Researcher: The target is ribosome-binding factor A from Bacillota: MANFDRIDRISAEVTRELDRIIRDELNDPRIRGTWSIVRAEVTRDLRYCKVRISILEEEHRKGMMAALKSAAGFIRRELGKRVELRYVPEVLFELDTNIEYAAKIDRILKETEGGHDA

The starting minibinder is: NKLSEEEMDRYLKEFVRMARKLWKRLKKKGVSFREFQRIALKRFYRTYPELQGKDDEPRTYMNMLMIKIYRQ

Here is the predicted structure of the unmutated complex.
Amino acid sequence: MANFDRIDRISAEVTRELDRIIRDELNDPRIRGTWSIVRAEVTRDLRYCKVRISILEEEHRKGMMAALKSAAGFIRRELGKRVELRYVPEVLFELDTNIEYAAKIDRILKETEGGHDA
Amino acid sequence: NKLSEEEMDRYLKEFVRMARKLWKRLKKKGVSFREFQRIALKRFYRTYPELQGKDDEPRTYMNMLMIKIYRQ
Repeated sequence: MANFDRIDRISAEVTRELDRIIRDELNDPRIRGTWSIVRAEVTRDLRYCKVRISILEEEHRKGMMAALKSAAGFIRRELGKRVELRYVPEVLFELDTNIEYAAKIDRILKETEGGHDA
Repeated sequence: NKLSEEEMDRYLKEFVRMARKLWKRLKKKGVSFREFQRIALKRFYRTYPELQGKDDEPRTYMNMLMIKIYRQ
């Protein structure tokens, strides 16, 4: 009786554990700088985990994505140790382009701008 | 349980107001983006526990908002 709530909980837990794995368990010097996992989505069949990464420094983006891709097998194995899943998904990394979210992000920032804390 | 557009906007605006004030203090202390992110999310979900366990769309926006705030 799986439902959307279960997949959402799995995706949230996976997001937290992937963040820890990438920060703490990888020794590749190309993993550096200011980055965040924007979203990690586990498919309903548990076959794939699509991970979107935002990287602030443009000069680090290509190298970090290459490092994550080369470490995907290790990351998948570490994920399997940390999250209770019947099947550990294959981890797919994508660079976040910001296009999907940009309009709302800019609007929210603008509408809260001004600093008037009444 | 999905948020309406209006609910999402309200939560995101509340998050930005909190996160800007938080970053202003943490920046003076030399706190990293990673720690800013952890503290901001922990505080916000503590304030609005009804958001826990839902899909990650609000979290996605909040993560992107924090990157923008950090750059300022």

Modeller: Every structure, gain, loss and unchanged result here is computed rather than measured.

Researcher: Binder Ala19 has no steady target contact. If I change alanine 19 to valine, does predicted binding go down?

Modeller: No, it holds about steady, so alanine stays. Valine makes no lasting contact either, which probably explains it, although binder Ile69 now meets target Leu109.

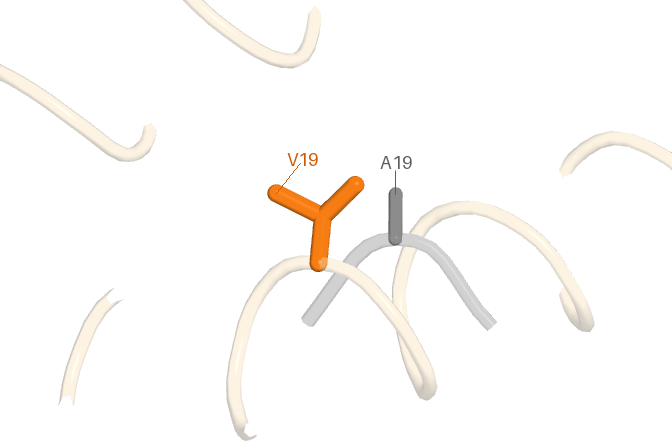
Alanine 19 to valine, with the old side chain gray and the new orange; target residues, blue in close-ups, are too distant to appear. The close-ups each come from a single predicted structure, whose polar contacts are dashed; the text goes by what most predictions agree on, which may be fewer bonds.

Researcher: I only have budget for improvements. Do methionine 8, lysine 13 and proline 58, all to leucine, qualify? Only Lys13 touches the target, at Ile108, Thr112 and its salt-bridge partner Glu111.

Modeller: They qualify; predicted binding rises greatly, and this becomes the working design. The pose shifts, with Leu8 against target Lys104, Leu13 against Ile108 and Glu111, and Leu58 making no steady contact. More nonpolar surface along this target helix may help, but no single edit can be credited.

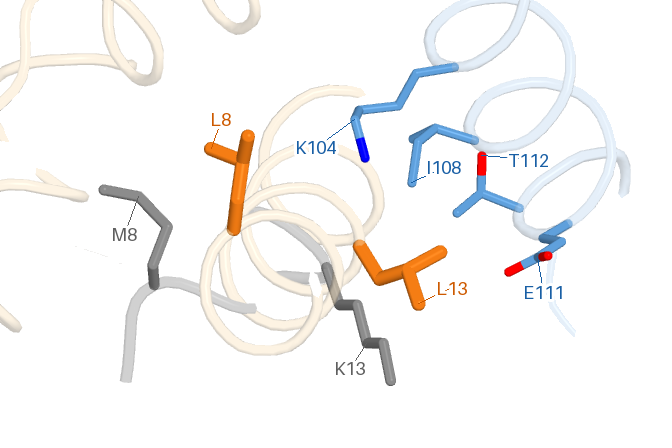
Lysine 13 and methionine 8 to leucine, with target Lys104, Ile108, Glu111 and Thr112.

Researcher: Do arginine 34 to aspartate, tyrosine 61 to isoleucine and lysine 68 to histidine make a better binder? On the target, Arg34 pairs with Asp24, Tyr61 touches Tyr101, Lys104 and Ile105, and Lys68 touches Thr34 and Leu109.

Modeller: No, a worse one, as predicted. Asp34 faces the like charge of target Asp24, and Ile61 loses Lys104; either could hurt. His68 keeps lysine's contacts.

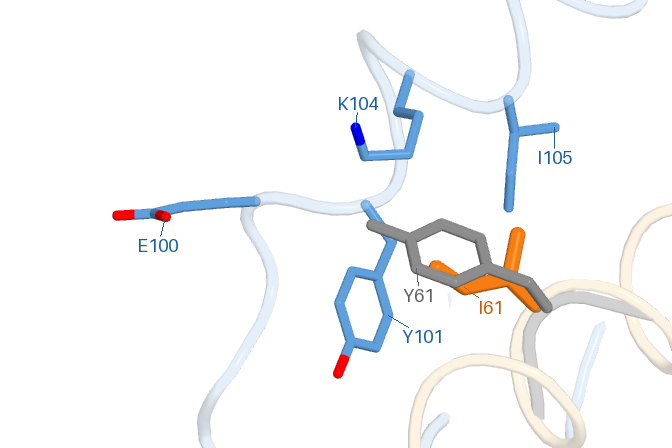
Tyrosine 61 to isoleucine, with target Tyr101, Lys104 and Ile105.

Researcher: Is predicted binding gained or reduced with glutamate 5 to valine, arginine 34 to glutamine and leucine 65 to aspartate? Glu5 and Arg34 form salt bridges to target Lys104 and Asp24; Leu65 rests on target Ile105, Ile108 and Leu109.

Modeller: Greatly reduced, and no reliable pose emerges to show new contacts. Burying aspartate's charge in that hydrophobic patch is a plausible cause, though the edits aren't separated.

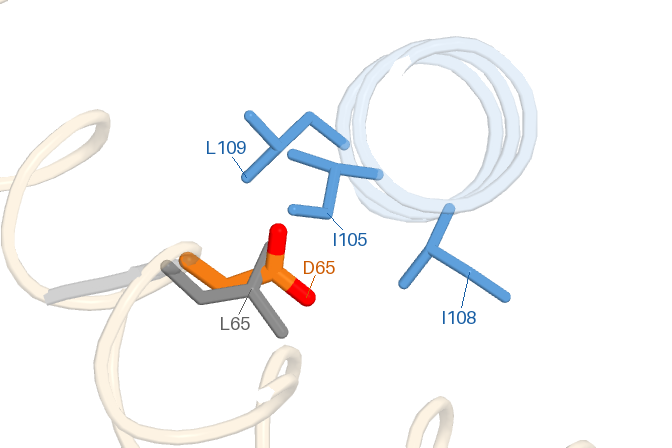
Leucine 65 to aspartate, with target Ile105, Ile108 and Leu109.

Researcher: Binder Arg20 hydrogen-bonds to the backbone of target Leu109 and Thr112, and to Thr112's side chain. If I introduce arginine 20 to lysine, does modelled binding drop?

Modeller: No, it's about level, and arginine stays. Lysine keeps those bonds except the one to Thr112's backbone, so it apparently suffices as a donor at this helix end.

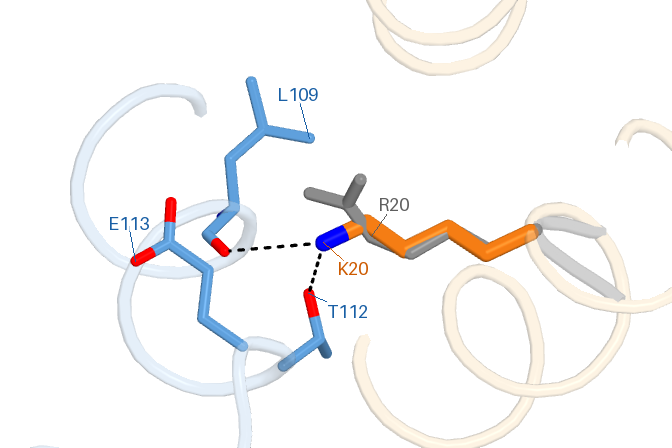
Arginine 20 to lysine, with target Leu109, Thr112 and Glu113.

Researcher: Does glutamate 5 to tryptophan, with leucine 13 and arginine 17 to serine, merit my budget? Glu5 pairs with target Lys104, Leu13 touches Ile108 and Glu111, and Arg17 touches Thr112.

Modeller: It doesn't; predicted binding falls. Trp5 lies against target Lys104 without a salt bridge, Ser13 only grazes the helix, and Ser17 loses contact. Serines are probably too short to cover this surface.

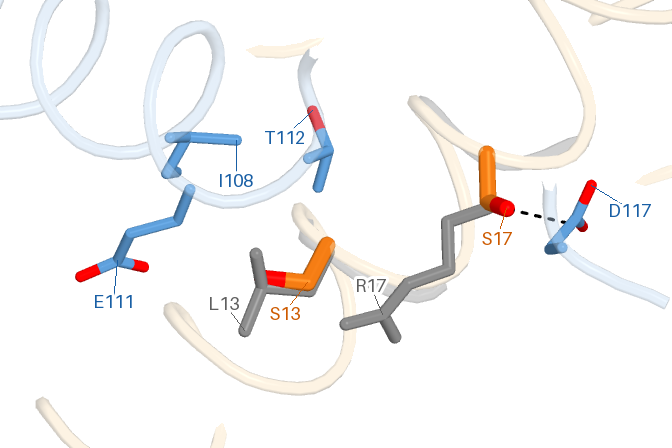
Leucine 13 and arginine 17 to serine, with target Ile108, Glu111 and Thr112.

Researcher: Do valine 16 to methionine, phenylalanine 33 to isoleucine and isoleucine 67 to valine improve the binder? Val16 touches target Ile108 and Thr112, Phe33 touches Arg23, and Ile67 touches Thr34.

Modeller: No, it's predicted to be worse. Met16 and Val67 keep those partners, but Ile33 loses target Arg23 and binder Arg17 loses Thr112. Reduced packing may contribute.

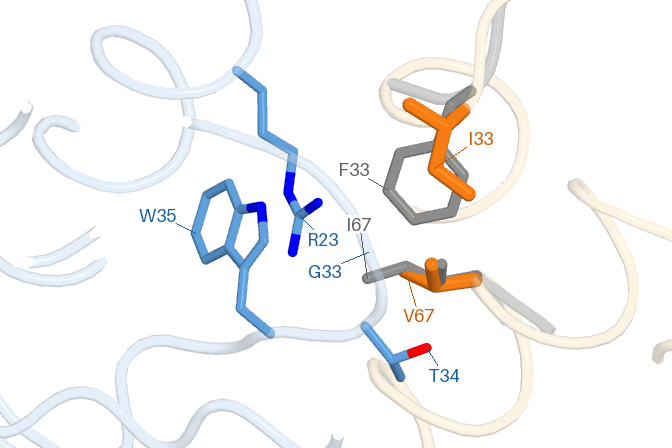
Isoleucine 67 to valine and phenylalanine 33 to isoleucine, with target Arg23 and Thr34.

Researcher: Is computed binding gained or reduced with arginine 20 to isoleucine, plus methionine 64 and isoleucine 67 to tyrosine? Arg20 bonds to target Leu109 and Thr112, Met64 nestles among Thr34, Trp35, Ser54, Tyr101 and Ile105, and Ile67 touches Thr34.

Modeller: Sharply reduced. Tyr64 adds contacts, including hydrogen bonds to target Ser54, and Tyr67 keeps Thr34, but Ile20 merely brushes Thr112. Losing arginine's hydrogen bonds, or crowding at position 64, may outweigh the additions.

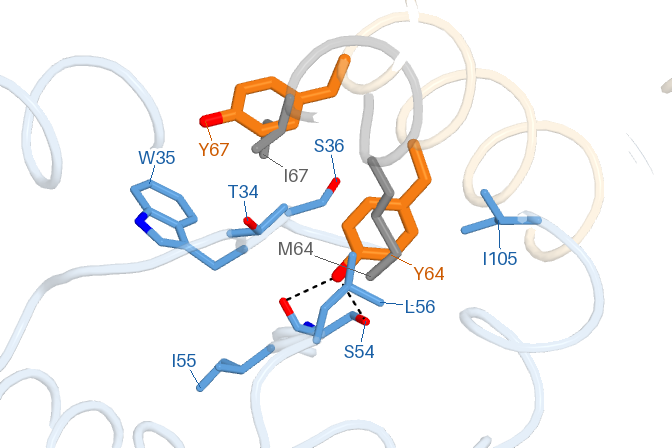
Methionine 64 and isoleucine 67 to tyrosine, with target Thr34, Trp35, Ser54 and Leu56.

Researcher: If I introduce phenylalanine 33 to tyrosine, arginine 59 to glutamate and glutamine 72 to glycine, does predicted binding go down? Phe33 touches target Arg23, Arg59 hydrogen-bonds to the backbone of Ile37 and Val38, and Gln72 grazes Leu109.

Modeller: Yes, it drops. Tyr33 keeps its partner, while Glu59 and Gly72 have none. Glutamate's side chain cannot donate hydrogen bonds to that target strand, a likely contributor.

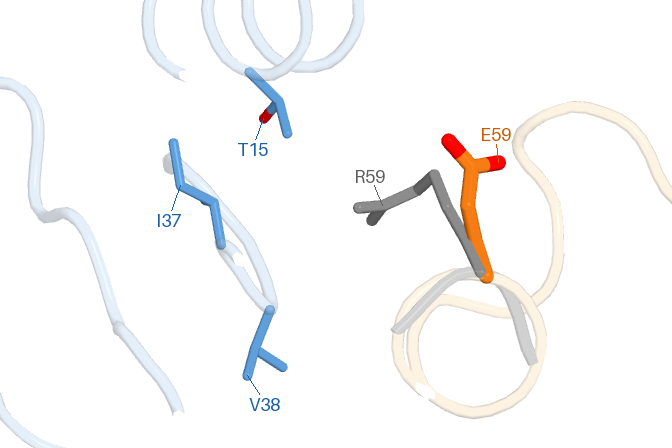
Arginine 59 to glutamate, with target Thr15, Ile37 and Val38.

Researcher: Gln37, on the binder's second helix, hydrogen-bonds to target Asp19. Does glutamine 37 to arginine qualify for my budget?

Modeller: It qualifies; predicted binding rises greatly, and the edit joins the working design. Arg37 forms a salt bridge with target Asp19 and lies along Arg23. The charge pairing apparently outweighs repulsion between the arginines.

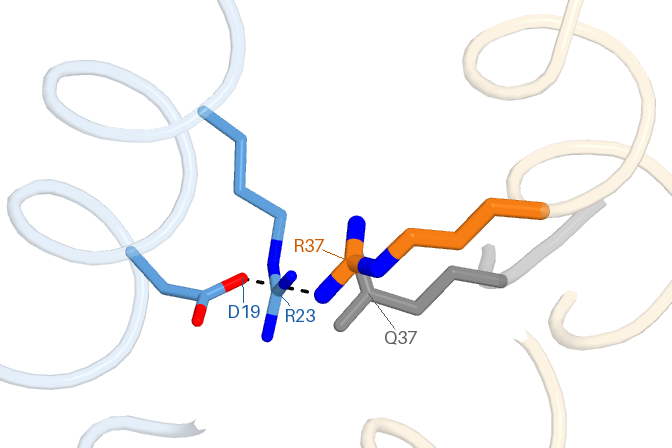
Glutamine 37 to arginine, with target Asp19 and Arg23.

Researcher: Does arginine 20 to glutamate, with arginine 34 and isoleucine 69 to methionine, make a better binder? Arg20 contacts target Leu109, Thr112 and Glu113, Arg34 pairs with Asp24, and Ile69 skims Leu109.

Modeller: No, a far worse one in the predictions. Glu20 loses the hydrogen bonds, Met34 trades target Asp24 for the target's own Arg20, and Met69 makes no steady contact. Lost polar interactions probably matter, and target Glu113 may repel the new glutamate.

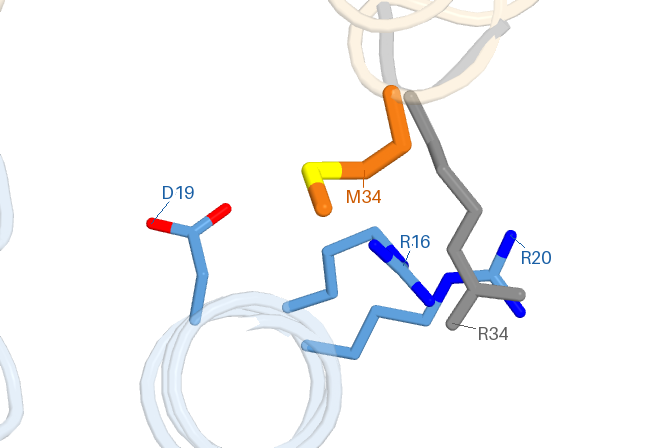
Arginine 34 to methionine, the old binder overlaid on the new pose, with target Arg16, Asp19 and Arg20.

Researcher: Binder Val16 sits against target Ile108 and Thr112. Is predicted binding gained or reduced with valine 16 to histidine?

Modeller: Greatly reduced. His16 keeps both and reaches target Leu109, but binder Arg20 loses its bond to that residue's backbone. A bulkier, polar ring seems ill suited to this largely nonpolar spot.

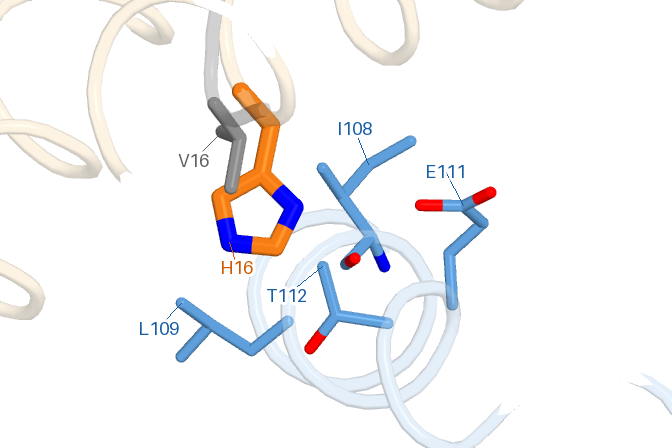
Valine 16 to histidine, with target Ile108, Leu109 and Thr112.

Researcher: Binder Met64 now touches target Thr34, Trp35, Ser36, Ser54, Leu56 and Ile105. If I introduce methionine 64 to glutamine, does modelled binding fall?

Modeller: Yes, steeply. Gln64 hydrogen-bonds to target Ser54 but loses Trp35, Ser36 and Ile105. The pocket seems to prefer flexible, nonpolar filling; bonding to Ser54 doesn't rescue the tyrosine variant either.

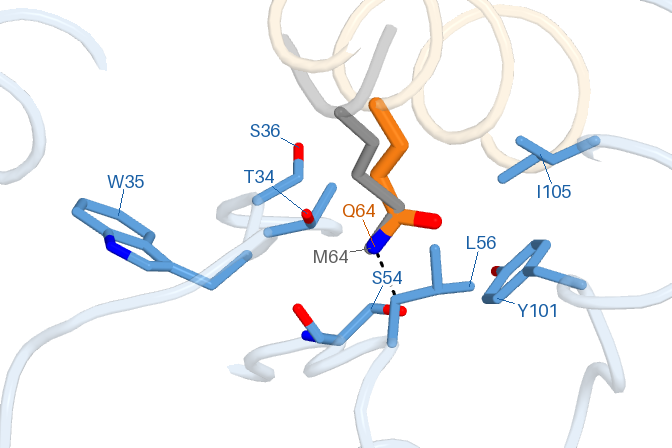
Methionine 64 to glutamine, with target Thr34, Trp35, Ser36, Ser54, Leu56 and Ile105.

Researcher: Binder Leu65 covers target Ile105, Ile108 and Leu109. Is leucine 65 to methionine worth my budget?

Modeller: It isn't; predicted binding goes down. Met65 keeps both isoleucines but loses Leu109, suggesting that leucine's shape matters as well as its hydrophobicity.

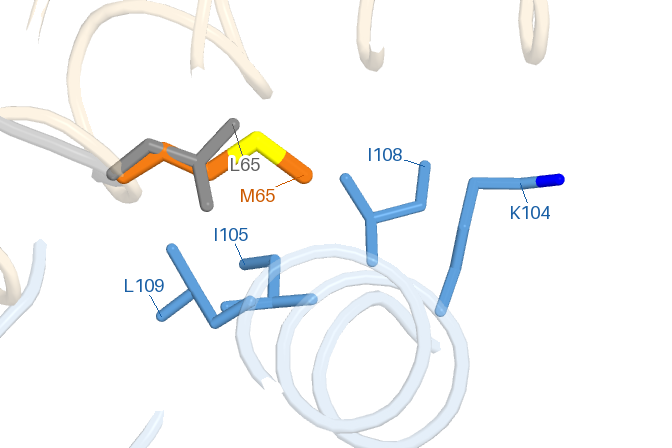
Leucine 65 to methionine, with target Ile105, Ile108 and Leu109.

Researcher: Binder Arg34 has its salt bridge to target Asp24. Does arginine 34 to lysine make a better binder?

Modeller: No, it's predicted to be much the same, so arginine stays. Lys34 touches Asp24 without the bridge, which therefore looks dispensable, at least while the positive charge remains.

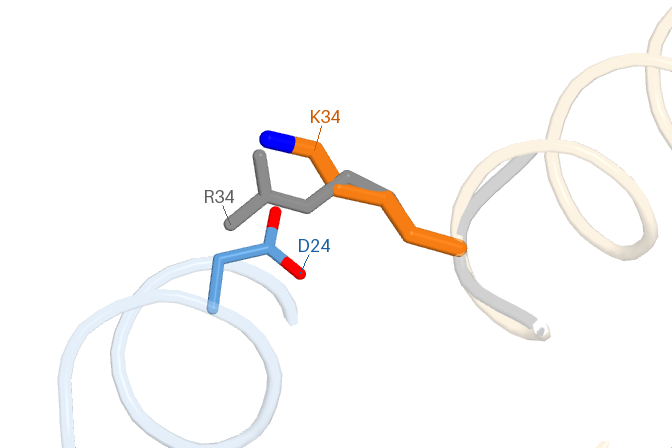
Arginine 34 to lysine, with target Asp24.

Researcher: Binder Arg71 hydrogen-bonds to the backbone of target Gly33. Is computed binding gained or reduced with arginine 71 to asparagine?

Modeller: Neither; it's essentially unchanged, and the working design stands. Asn71 has no steady contact, so that loop bond probably contributes little.

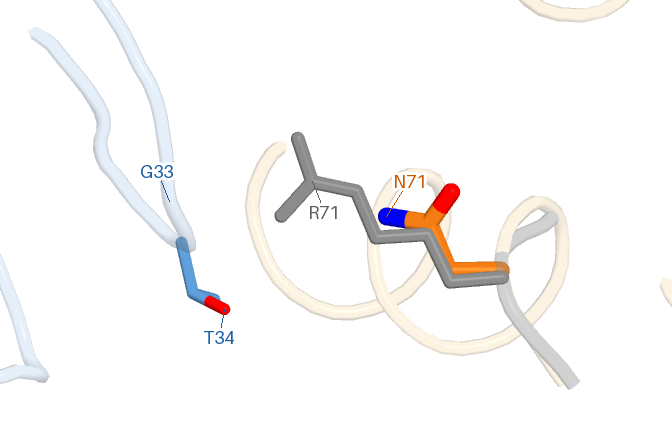
Arginine 71 to asparagine, with target Gly33 and Thr34.

Researcher: If I introduce arginine 34 to proline, tyrosine 61 to phenylalanine and leucine 65 to valine, does predicted binding go down? Arg34 pairs with target Asp24, Tyr61 touches Tyr101, Lys104 and Ile105, and Leu65 covers Ile105, Ile108 and Leu109.

Modeller: Yes, it drops sharply. Phe61 keeps its partners, but Val65 loses target Ile108 and Pro34 scarcely reaches Asp24. Thinner packing and proline's strain on the binder's second helix could both contribute.

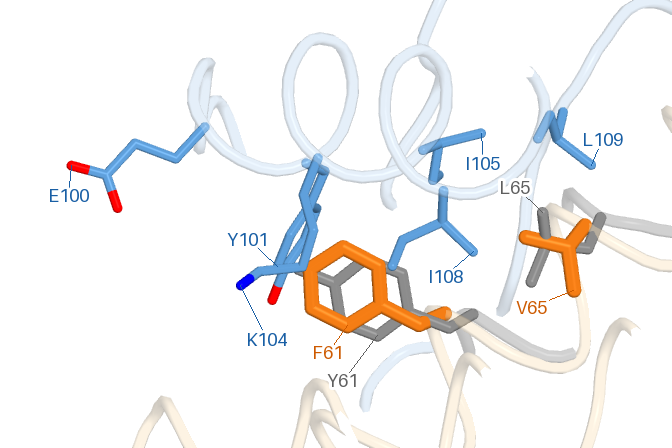
Tyrosine 61 to phenylalanine and leucine 65 to valine, with target Tyr101, Lys104, Ile105, Ile108 and Leu109.

Researcher: Which design comes out best?

Modeller: The one carrying leucines at 8, 13 and 58 and arginine at 37. It has a confidently modelled interface and is predicted to bind far better than the start: NKLSEEELDRYLLEFVRMARKLWKRLKKKGVSFREFRRIALKRFYRTYPELQGKDDELRTYMNMLMIKIYRQ

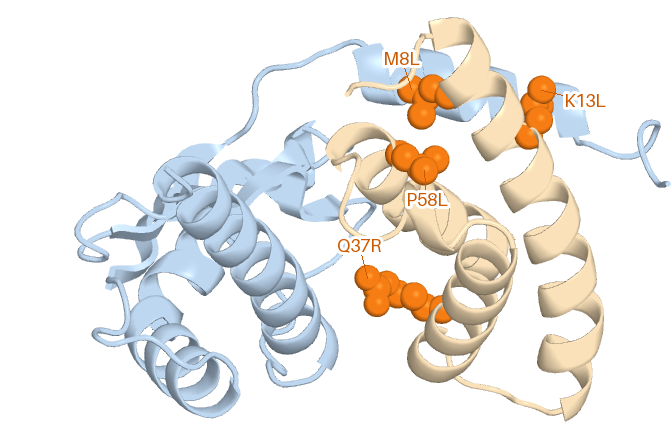
The final complex, target pale blue and binder pale orange, with side chains that differ from the start as orange spheres.

Researcher: What does this target want from a binder?

Modeller: The predictions favor a closely fitted nonpolar core. Binder Val16 and Leu65 cover the target helix around Ile108, while Met64 fills the pocket by Trp35 and Leu56. Single edits support all three; the case for binder Leu13 and an aromatic at 61 rests on combined edits.

Around that core, they favor arginine at 37 facing target Asp19. Less directly, they favor arginine or lysine at 20 for the target's helix end, a positive residue at 34 near target Asp24, and arginine at 59 for the strand backbone. Binder positions 19 and 71 tolerate the edits tried.

They argue against polar replacements in the core, reshaping Leu65 even conservatively, and, on evidence from combined edits, acidic residues at binder positions 20, 34 and 59.